The starting design is a minibinder that lays two short strands and two helices against a lipocalin-like domain-containing protein from Cyclobacteriaceae.

Target sequence: MNRLPLFILILGLFSCNLDGNETSPSTNISVAELTEDLVQNSGLRVVQFIEDGVDETSDYTGFIFNFSTDGRVTATRNDQVVSGTYRVFRDDGETELAMIFPANSVLNEFTDDWYFRGKTNNRITFEDDDPDDDLDRIVFEY

Starting design: QKDNIINFGGGPLMTKEELISLVENSVEYIKKHPDSEGHKEMFRTIYEEFGDEFDDELKEEAEKVLQ

Structure prediction before any mutation:
Amino acid sequence: MNRLPLFILILGLFSCNLDGNETSPSTNISVAELTEDLVQNSGLRVVQFIEDGVDETSDYTGFIFNFSTDGRVTATRNDQVVSGTYRVFRDDGETELAMIFPANSVLNEFTDDWYFRGKTNNRITFEDDDPDDDLDRIVFEY
Amino acid sequence: QKDNIINFGGGPLMTKEELISLVENSVEYIKKHPDSEGHKEMFRTIYEEFGDEFDDELKEEAEKVLQ
């Protein structure tokens, strides 16, 4: 029977909680869960984009992001379509969203390793892996 | 031949020029962040799927960053 993937995830979460891990909720999201959040919530909007401590959100207002299961991401605004690729990845206890867009596109600044920082019912927050620099942040809303 | 559009497996189409710009951006990113395993693995998949679209110089750079 090939109907047990969700059940296996539930059991794995219970086991991890019993291993004495300290409370660090942002680092507990799995690759599968974050990927599902991105793919299943079609029409993600950028409600905050900060680069080097500067709020640049207005440059990206109106883009709608769609993540596909095959590793492709598209962003559409009016008649603009920008295509890139993404990968959700665990590295050293962190879950991250790697994205790459064409250098000559308006979304070049989204090319980065974006570390998962948290989610709400309708928002997902990512930050850059560079703790020595000013804040870099994306907040998607769905 | 007359179609320079690259089809990303049922997703939105990308022109060859856009694909090459993305690939060049990925190579530059990996050069600056050689410890980014996420970008390296993502780029390796792109190179395996679309490497035939690259010219010889870009293939050489791609193989260097994937070492």

Below, residues numbered up to 67 are the binder's, and higher numbers are the target's. The binder's strands meet target Arg72, Thr74 and Ser83. Its first helix runs along Ile100 and the following loop toward Asp112 and Asp113, while its second crosses the sheet around Thr85, Arg87 and Ala98. All structures and changes in binding here come from prediction, not experiment.

## Step 1: positions 9, 21 and 38

Problem: How does p.Gly9Asn + p.Ser21Gln + p.Gly38Tyr compare with the starting design?

Solution: It is predicted to be neutral. Asn9 rests on target Arg72 and Tyr38 on Arg87 and Phe89, which the glycines only grazed. Gln21 keeps just part of serine's hydrogen bonding to the target loop, and Ser36 and His39 lose hydrogen bonds too. Gains and losses may cancel, and the start remains the running best.

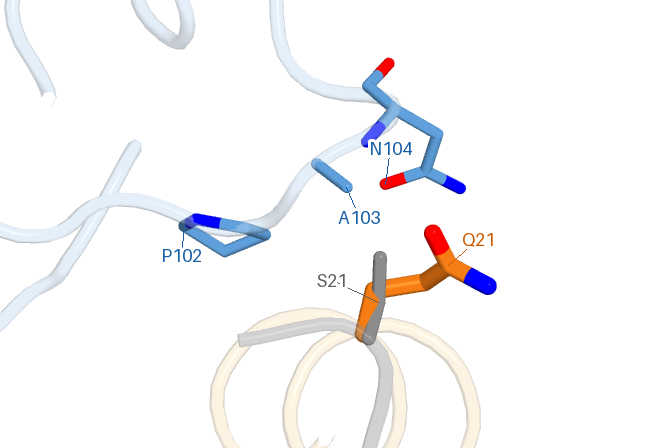
Binder p.Ser21Gln beside Pro102, Ala103 and Asn104, with the old side chain gray, the new one orange and target residues blue. Throughout, dashed lines are the polar contacts of just the one model drawn; the discussion ignores those that don't recur across predictions.

## Step 2: positions 22, 42 and 49

Problem: What does p.Leu22Met + p.Met42Phe + p.Glu49Phe do?

Solution: The variant is predicted to bind far worse, with no reliable placement on the target. Leu22 and Met42 both lay against target Ile100 and its surroundings, while Glu49 had no lasting partner. A rigid ring may fit poorly where flexible Met42 spread across the sheet, but the substitutions cannot be separated.

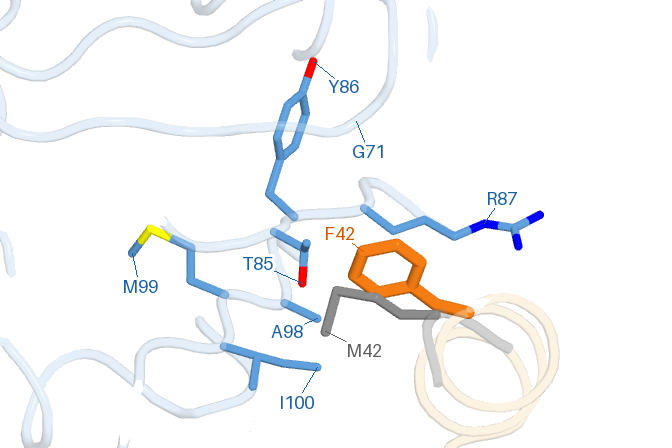
Binder p.Met42Phe near target Thr85, Arg87, Ala98 and Ile100.

## Step 3: position 9

Problem: Does p.Gly9Tyr change the prediction?

Solution: Predicted binding stays about level. The ring lies against target Asp70 and Arg72, which glycine hardly reached, and His39 gains a hydrogen bond to Asp113. This strand position seems to accept bulk without rewarding it, so Gly9 stays.

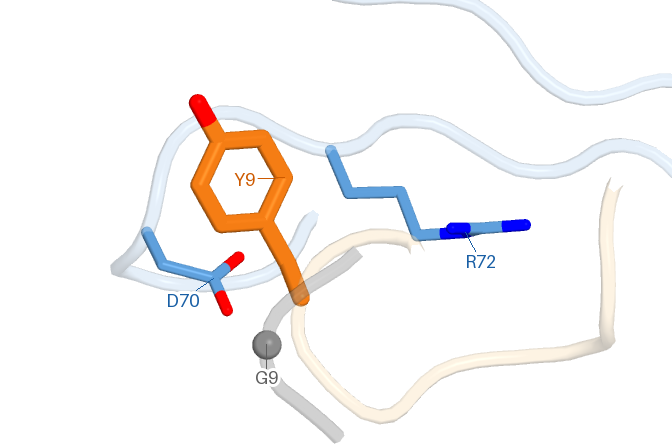
Binder p.Gly9Tyr beside target Asp70 and Arg72.

## Step 4: positions 12 and 18

Problem: How does p.Pro12Val + p.Glu18Arg fare?

Solution: By the model, it is much less likely to bind, and its position on the target becomes uncertain. Pro12 had rested on target Thr74, and Glu18 only brushed Pro102. Those contacts do not reveal whether replacing proline or reversing the charge is responsible.

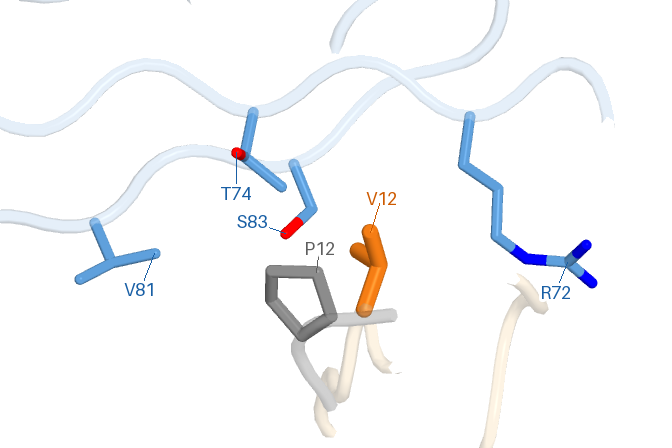
Binder p.Pro12Val, overlaid on the earlier pose, near target Arg72, Thr74, Val81 and Ser83.

## Step 5: positions 22, 29 and 50

Problem: What follows from p.Leu22Ile + p.Tyr29Phe + p.Phe50Tyr?

Solution: This design is predicted to bind more weakly. Phe29 still lies against target Thr111 and Asp112, but tyrosine's hydrogen bonds to Asp112 and Asp113 are gone. Ile22 keeps Ile100 and Pro102 while losing Gly84 and Phe101, and position 50 stays off the interface. Removing a hydroxyl beside the aspartates is a plausible cost, though it is not tested alone.

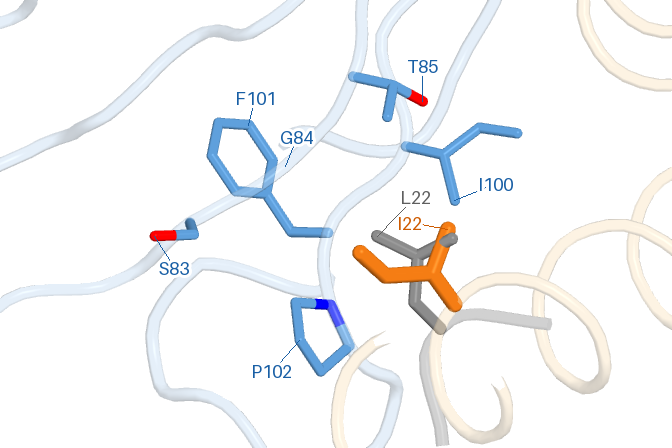
Binder p.Leu22Ile near target Gly84, Ile100, Phe101 and Pro102.

## Step 6: positions 21 and 45

Problem: Where does p.Ser21Leu + p.Thr45Asp leave the design?

Solution: It comes out ahead in the prediction and becomes the running best. On the second helix, Thr45 scarcely reached target Arg87, whereas negatively charged Asp45 forms a salt bridge with it. Leu21 gives up serine's bonds to Asn104, but rests on Pro102 and bonds backbone to backbone with Ala103. The charge pairing is a likely contributor, though the substitutions arrive together.

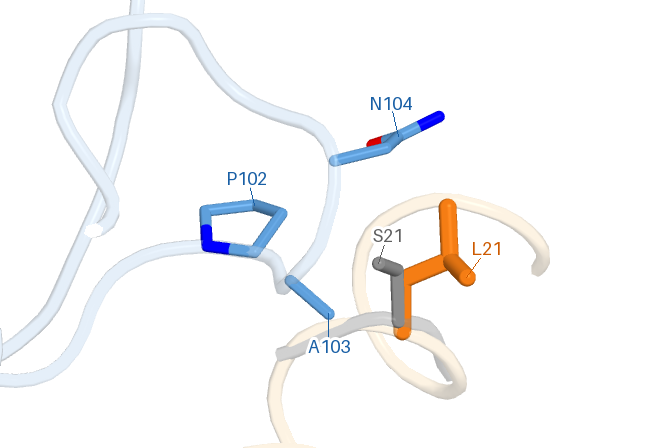
Binder p.Ser21Leu beside target Pro102, Ala103 and Asn104.

## Step 7: positions 21, 25 and 29

Problem: What is the effect of p.Leu21Phe + p.Asn25Leu + p.Tyr29Asp?

Solution: It is predicted to be strongly deleterious, leaving no dependable pose. All three sites line the first helix. Phenylalanine adds bulk by target Pro102, and leucine cannot make Asn25's side-chain hydrogen bonds to Phe101, Asn108 and Thr111. Asp29 puts a negative charge where tyrosine bonded to Asp112 and Asp113, so repulsion may contribute.

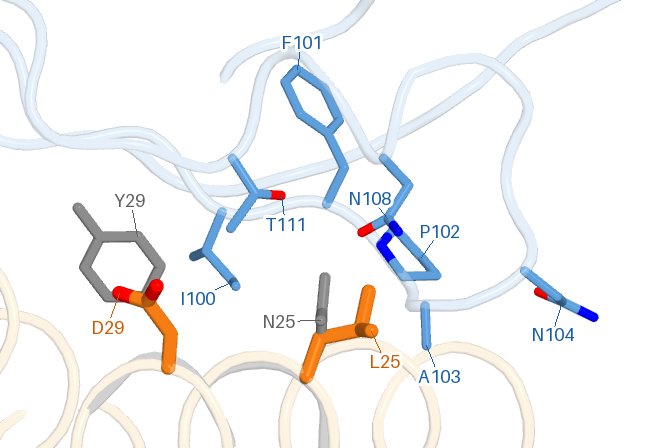
Binder p.Tyr29Asp and p.Asn25Leu, overlaid on the earlier pose, near target Ile100, Phe101, Asn108 and Thr111.

## Step 8: position 12

Problem: How does p.Pro12Ile compare with the running best?

Solution: It is predicted to bind more tightly and is carried forward. In the running best, Pro12 made a backbone hydrogen bond to target Arg72; Ile12 instead nestles against Arg72, Thr74 and Ser83. Binder Phe8 also reaches Gly84, and Glu49 forms a salt bridge with Arg72. Isoleucine suits strands and probably fills this patch better.

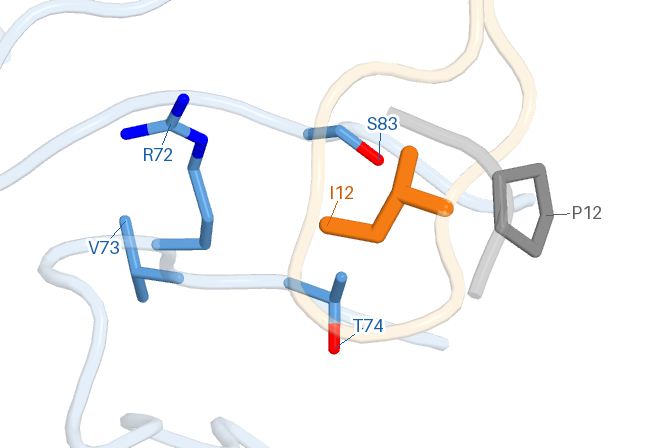
Binder p.Pro12Ile among target Arg72, Val73, Thr74 and Ser83.

## Step 9: position 46

Problem: Does p.Ile46Leu make a difference?

Solution: The substitution is predicted to be neutral. Leucine only skims target Thr85, on which isoleucine rested, and binder Leu22 trades Gly84 for Phe101. The exact branching of this second-helix side chain seems to matter little, and Ile46 remains.

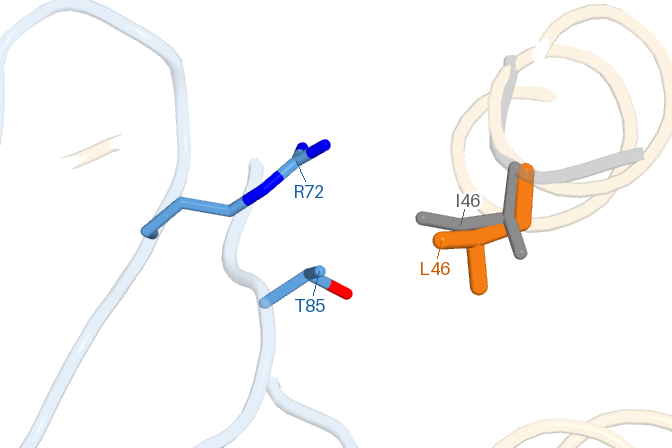
Binder p.Ile46Leu near target Arg72 and Thr85.

## Step 10: positions 12, 14 and 42

Problem: What happens with p.Ile12Trp + p.Met14Gln + p.Met42Trp?

Solution: The design falls far behind in the prediction, and the model cannot place it with confidence. Tryptophans replace Ile12, which fitted among target Arg72, Thr74 and Ser83, and Met42, which covered the central sheet. Polar glutamine replaces Met14 beside Ser83. Crowding is a reasonable guess, but no single substitution can be blamed.

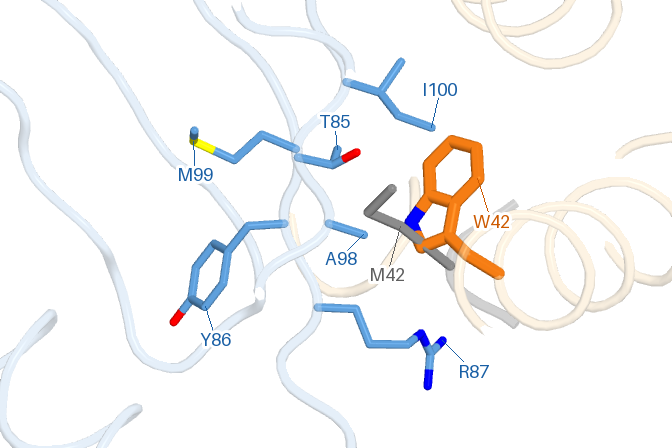
Binder p.Met42Trp near target Thr85, Arg87, Ala98 and Ile100.

## Step 11: positions 41 and 50

Problem: What does the model make of p.Glu41Lys + p.Phe50Pro?

Solution: Predicted binding is much weaker. Glu41 lay against target Arg87, which the like-charged lysine hardly reaches. Phe50 only grazed Arg72, but proline lacks the backbone hydrogen a helix needs and may distort the binder. Contacts also disappear along its strands, including Gly10's backbone bond to Asp70. Either substitution could be responsible.

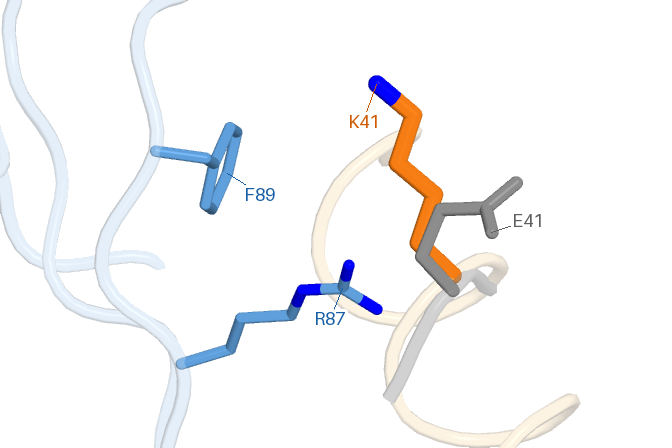
Binder p.Glu41Lys near target Arg87 and Phe89.

## Step 12: positions 8, 12 and 22

Problem: How does p.Phe8Gly + p.Ile12Phe + p.Leu22Tyr turn out?

Solution: It is far less likely to bind, by the model. Gly8 loses phenylalanine's backbone bond to target Arg72 and its packing on Arg72, Gly84 and Thr85. Phe12 leaves Thr74 for Gly84 and Thr85, Tyr22 adds a hydrogen bond to Thr85, and Gly10 lets go of Asp70. The new rings apparently cannot make up for the disturbed strand contacts.

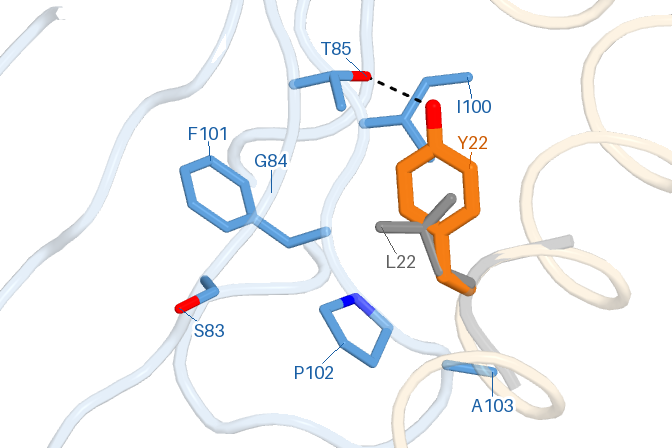
Binder p.Leu22Tyr near target Gly84, Thr85, Ile100 and Pro102.

## Step 13: position 14

Problem: What does p.Met14Phe do on its own?

Solution: It is predicted to bind far worse. Phe14 keeps methionine's contact with target Ser83 and adds Gly84. However, Phe8 loses Gly84, Ile12 loses Ser83, and the salt bridge from Glu49 to Arg72 breaks. The stiff ring seems to displace its neighbours, so one residue's extra contact can cost the wider interface.

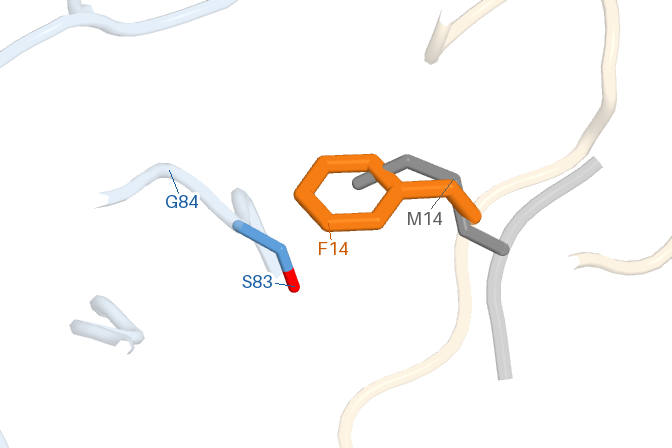
Binder p.Met14Phe beside target Ser83 and Gly84.

## Step 14: positions 26, 36 and 39

Problem: How does p.Ser26Ala + p.Ser36Asn + p.His39Met compare?

Solution: The combination is predicted to be beneficial and becomes the running best. Met39 gives up histidine's hydrogen bond to the backbone of target Asp112, but adds Ile100 to its packing on Ala98 and Asp112. Ala26 stays against Ile100, and Asn36, in a loop, preserves serine's hydrogen bond to Asp113. Less polar surroundings may suit hydrophobic Ile100, although the credit cannot be divided.

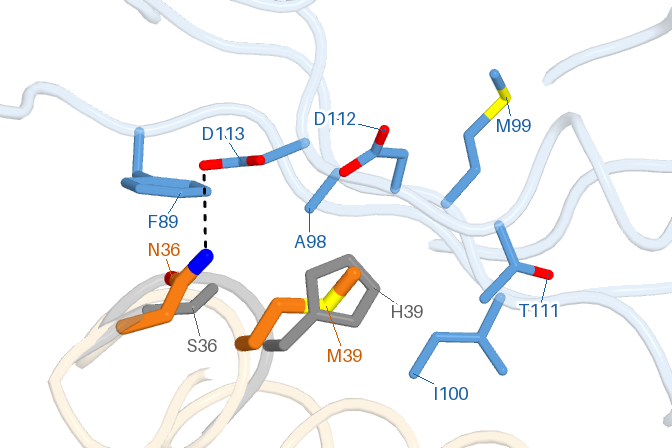
Binder p.His39Met and p.Ser36Asn near target Ala98, Ile100, Asp112 and Asp113.

## Step 15: position 38

Problem: What changes with p.Gly38Val?

Solution: Binding is predicted to be about the same. Valine settles on target Phe89, which glycine only brushed, and binder Glu41 gains a salt bridge to Arg87. Both look chemically sensible, so the contacts do not explain the lack of gain. Gly38 stays.

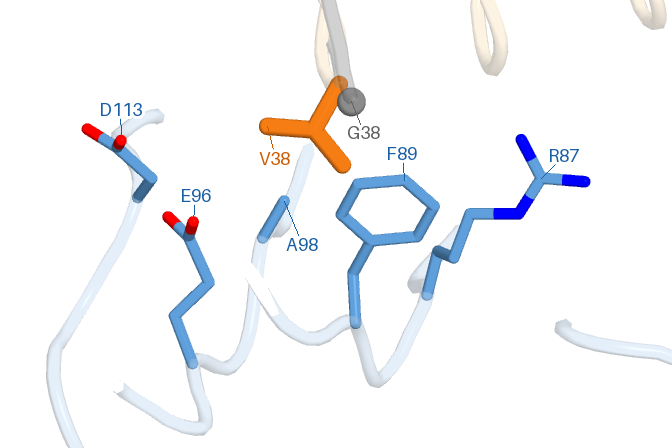
Binder p.Gly38Val near target Arg87, Phe89 and Ala98.

## Step 16: positions 22, 25 and 53

Problem: What comes of p.Leu22Ile + p.Asn25Ala + p.Glu53Tyr?

Solution: It draws level in the prediction and is not adopted. Ile22 keeps only target Pro102, Ala25 touches Ala103 but loses asparagine's hydrogen bonds, and position 53 remains away from the target. Those bonds may be worth less than they appear, perhaps because alanine favors a helix. Tolerance of Ile22 here also hints that the other substitutions caused the loss in step 5.

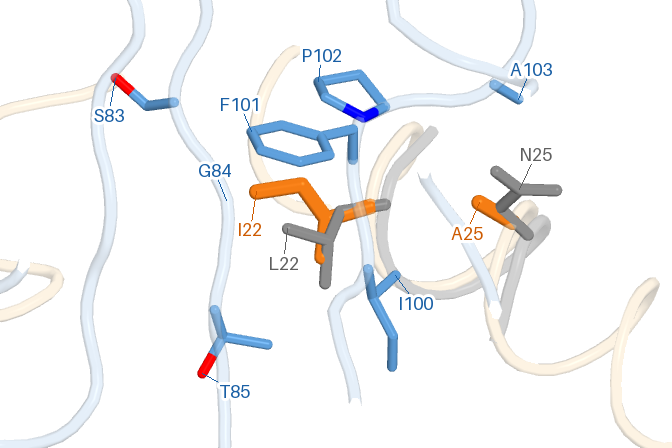
Binder p.Asn25Ala and p.Leu22Ile near target Ile100, Phe101, Pro102 and Ala103.

## Step 17: positions 21 and 38

Problem: How does p.Leu21Ser + p.Gly38Val fare?

Solution: The pair is predicted to be neutral, leaving the running best unchanged. Ser21 trades leucine's packing on target Ala103 for renewed hydrogen bonds to Ala103 and Asn104, while Val38 rests on Arg87 and Phe89. Since Val38 alone made little difference, serine and leucine seem about equally suitable. That points to Asp45 as the likelier source of the gain in step 6.

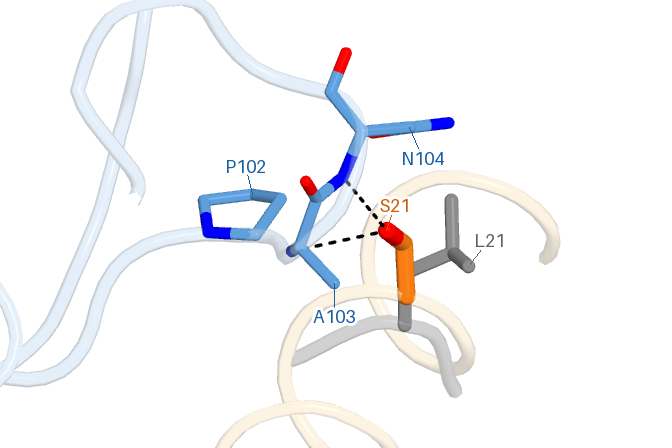
Binder p.Leu21Ser beside target Pro102, Ala103 and Asn104.

## What the target wants

The best design overall comes from step 14 and carries p.Pro12Ile + p.Ser21Leu + p.Ser26Ala + p.Ser36Asn + p.His39Met + p.Thr45Asp. It is predicted to bind far better than the start, with a confidently modelled interface.

Final design: QKDNIINFGGGILMTKEELILLVENAVEYIKKHPDNEGMKEMFRDIYEEFGDEFDDELKEEAEKVLQ

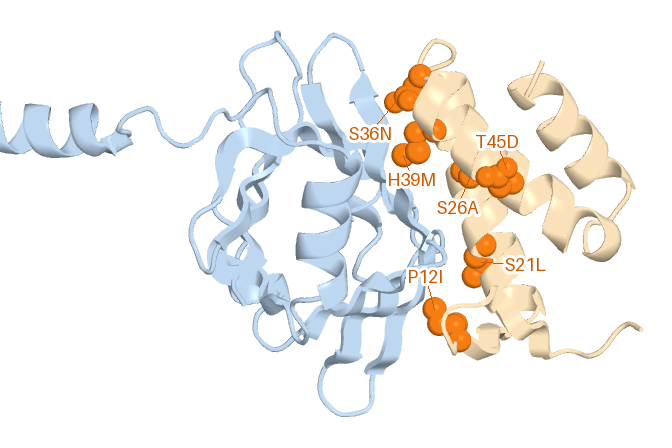
The final complex, with the target pale blue, the binder pale orange and side chains that differ from the start as orange spheres.

On the binder's strands, the predictions favor isoleucine at 12, the only improvement isolated in a single substitution, flanked by Phe8 and flexible Met14 over target Arg72, Thr74 and Ser83 to Thr85. On its helices, they favor nonpolar, nonaromatic side chains around target Ile100: Leu22, Ala26, Met39 and Met42. Around that patch they favor complementary polar groups, with Asp45 facing Arg87, Glu49 facing Arg72, and Tyr29 and Asn36 hydrogen bonding to the Asp112 and Asp113 pair.

Binder positions 9, 21, 38 and 46 appear more forgiving, and 25 accepts alanine in one combination. The clearest thing to avoid is phenylalanine at 14. On evidence from combined substitutions only, the predictions also disfavor large rings at 12, 22 or 42, removing the ring at 8 or the hydroxyl at 29, placing like charges opposite the target's, and putting proline in the second helix.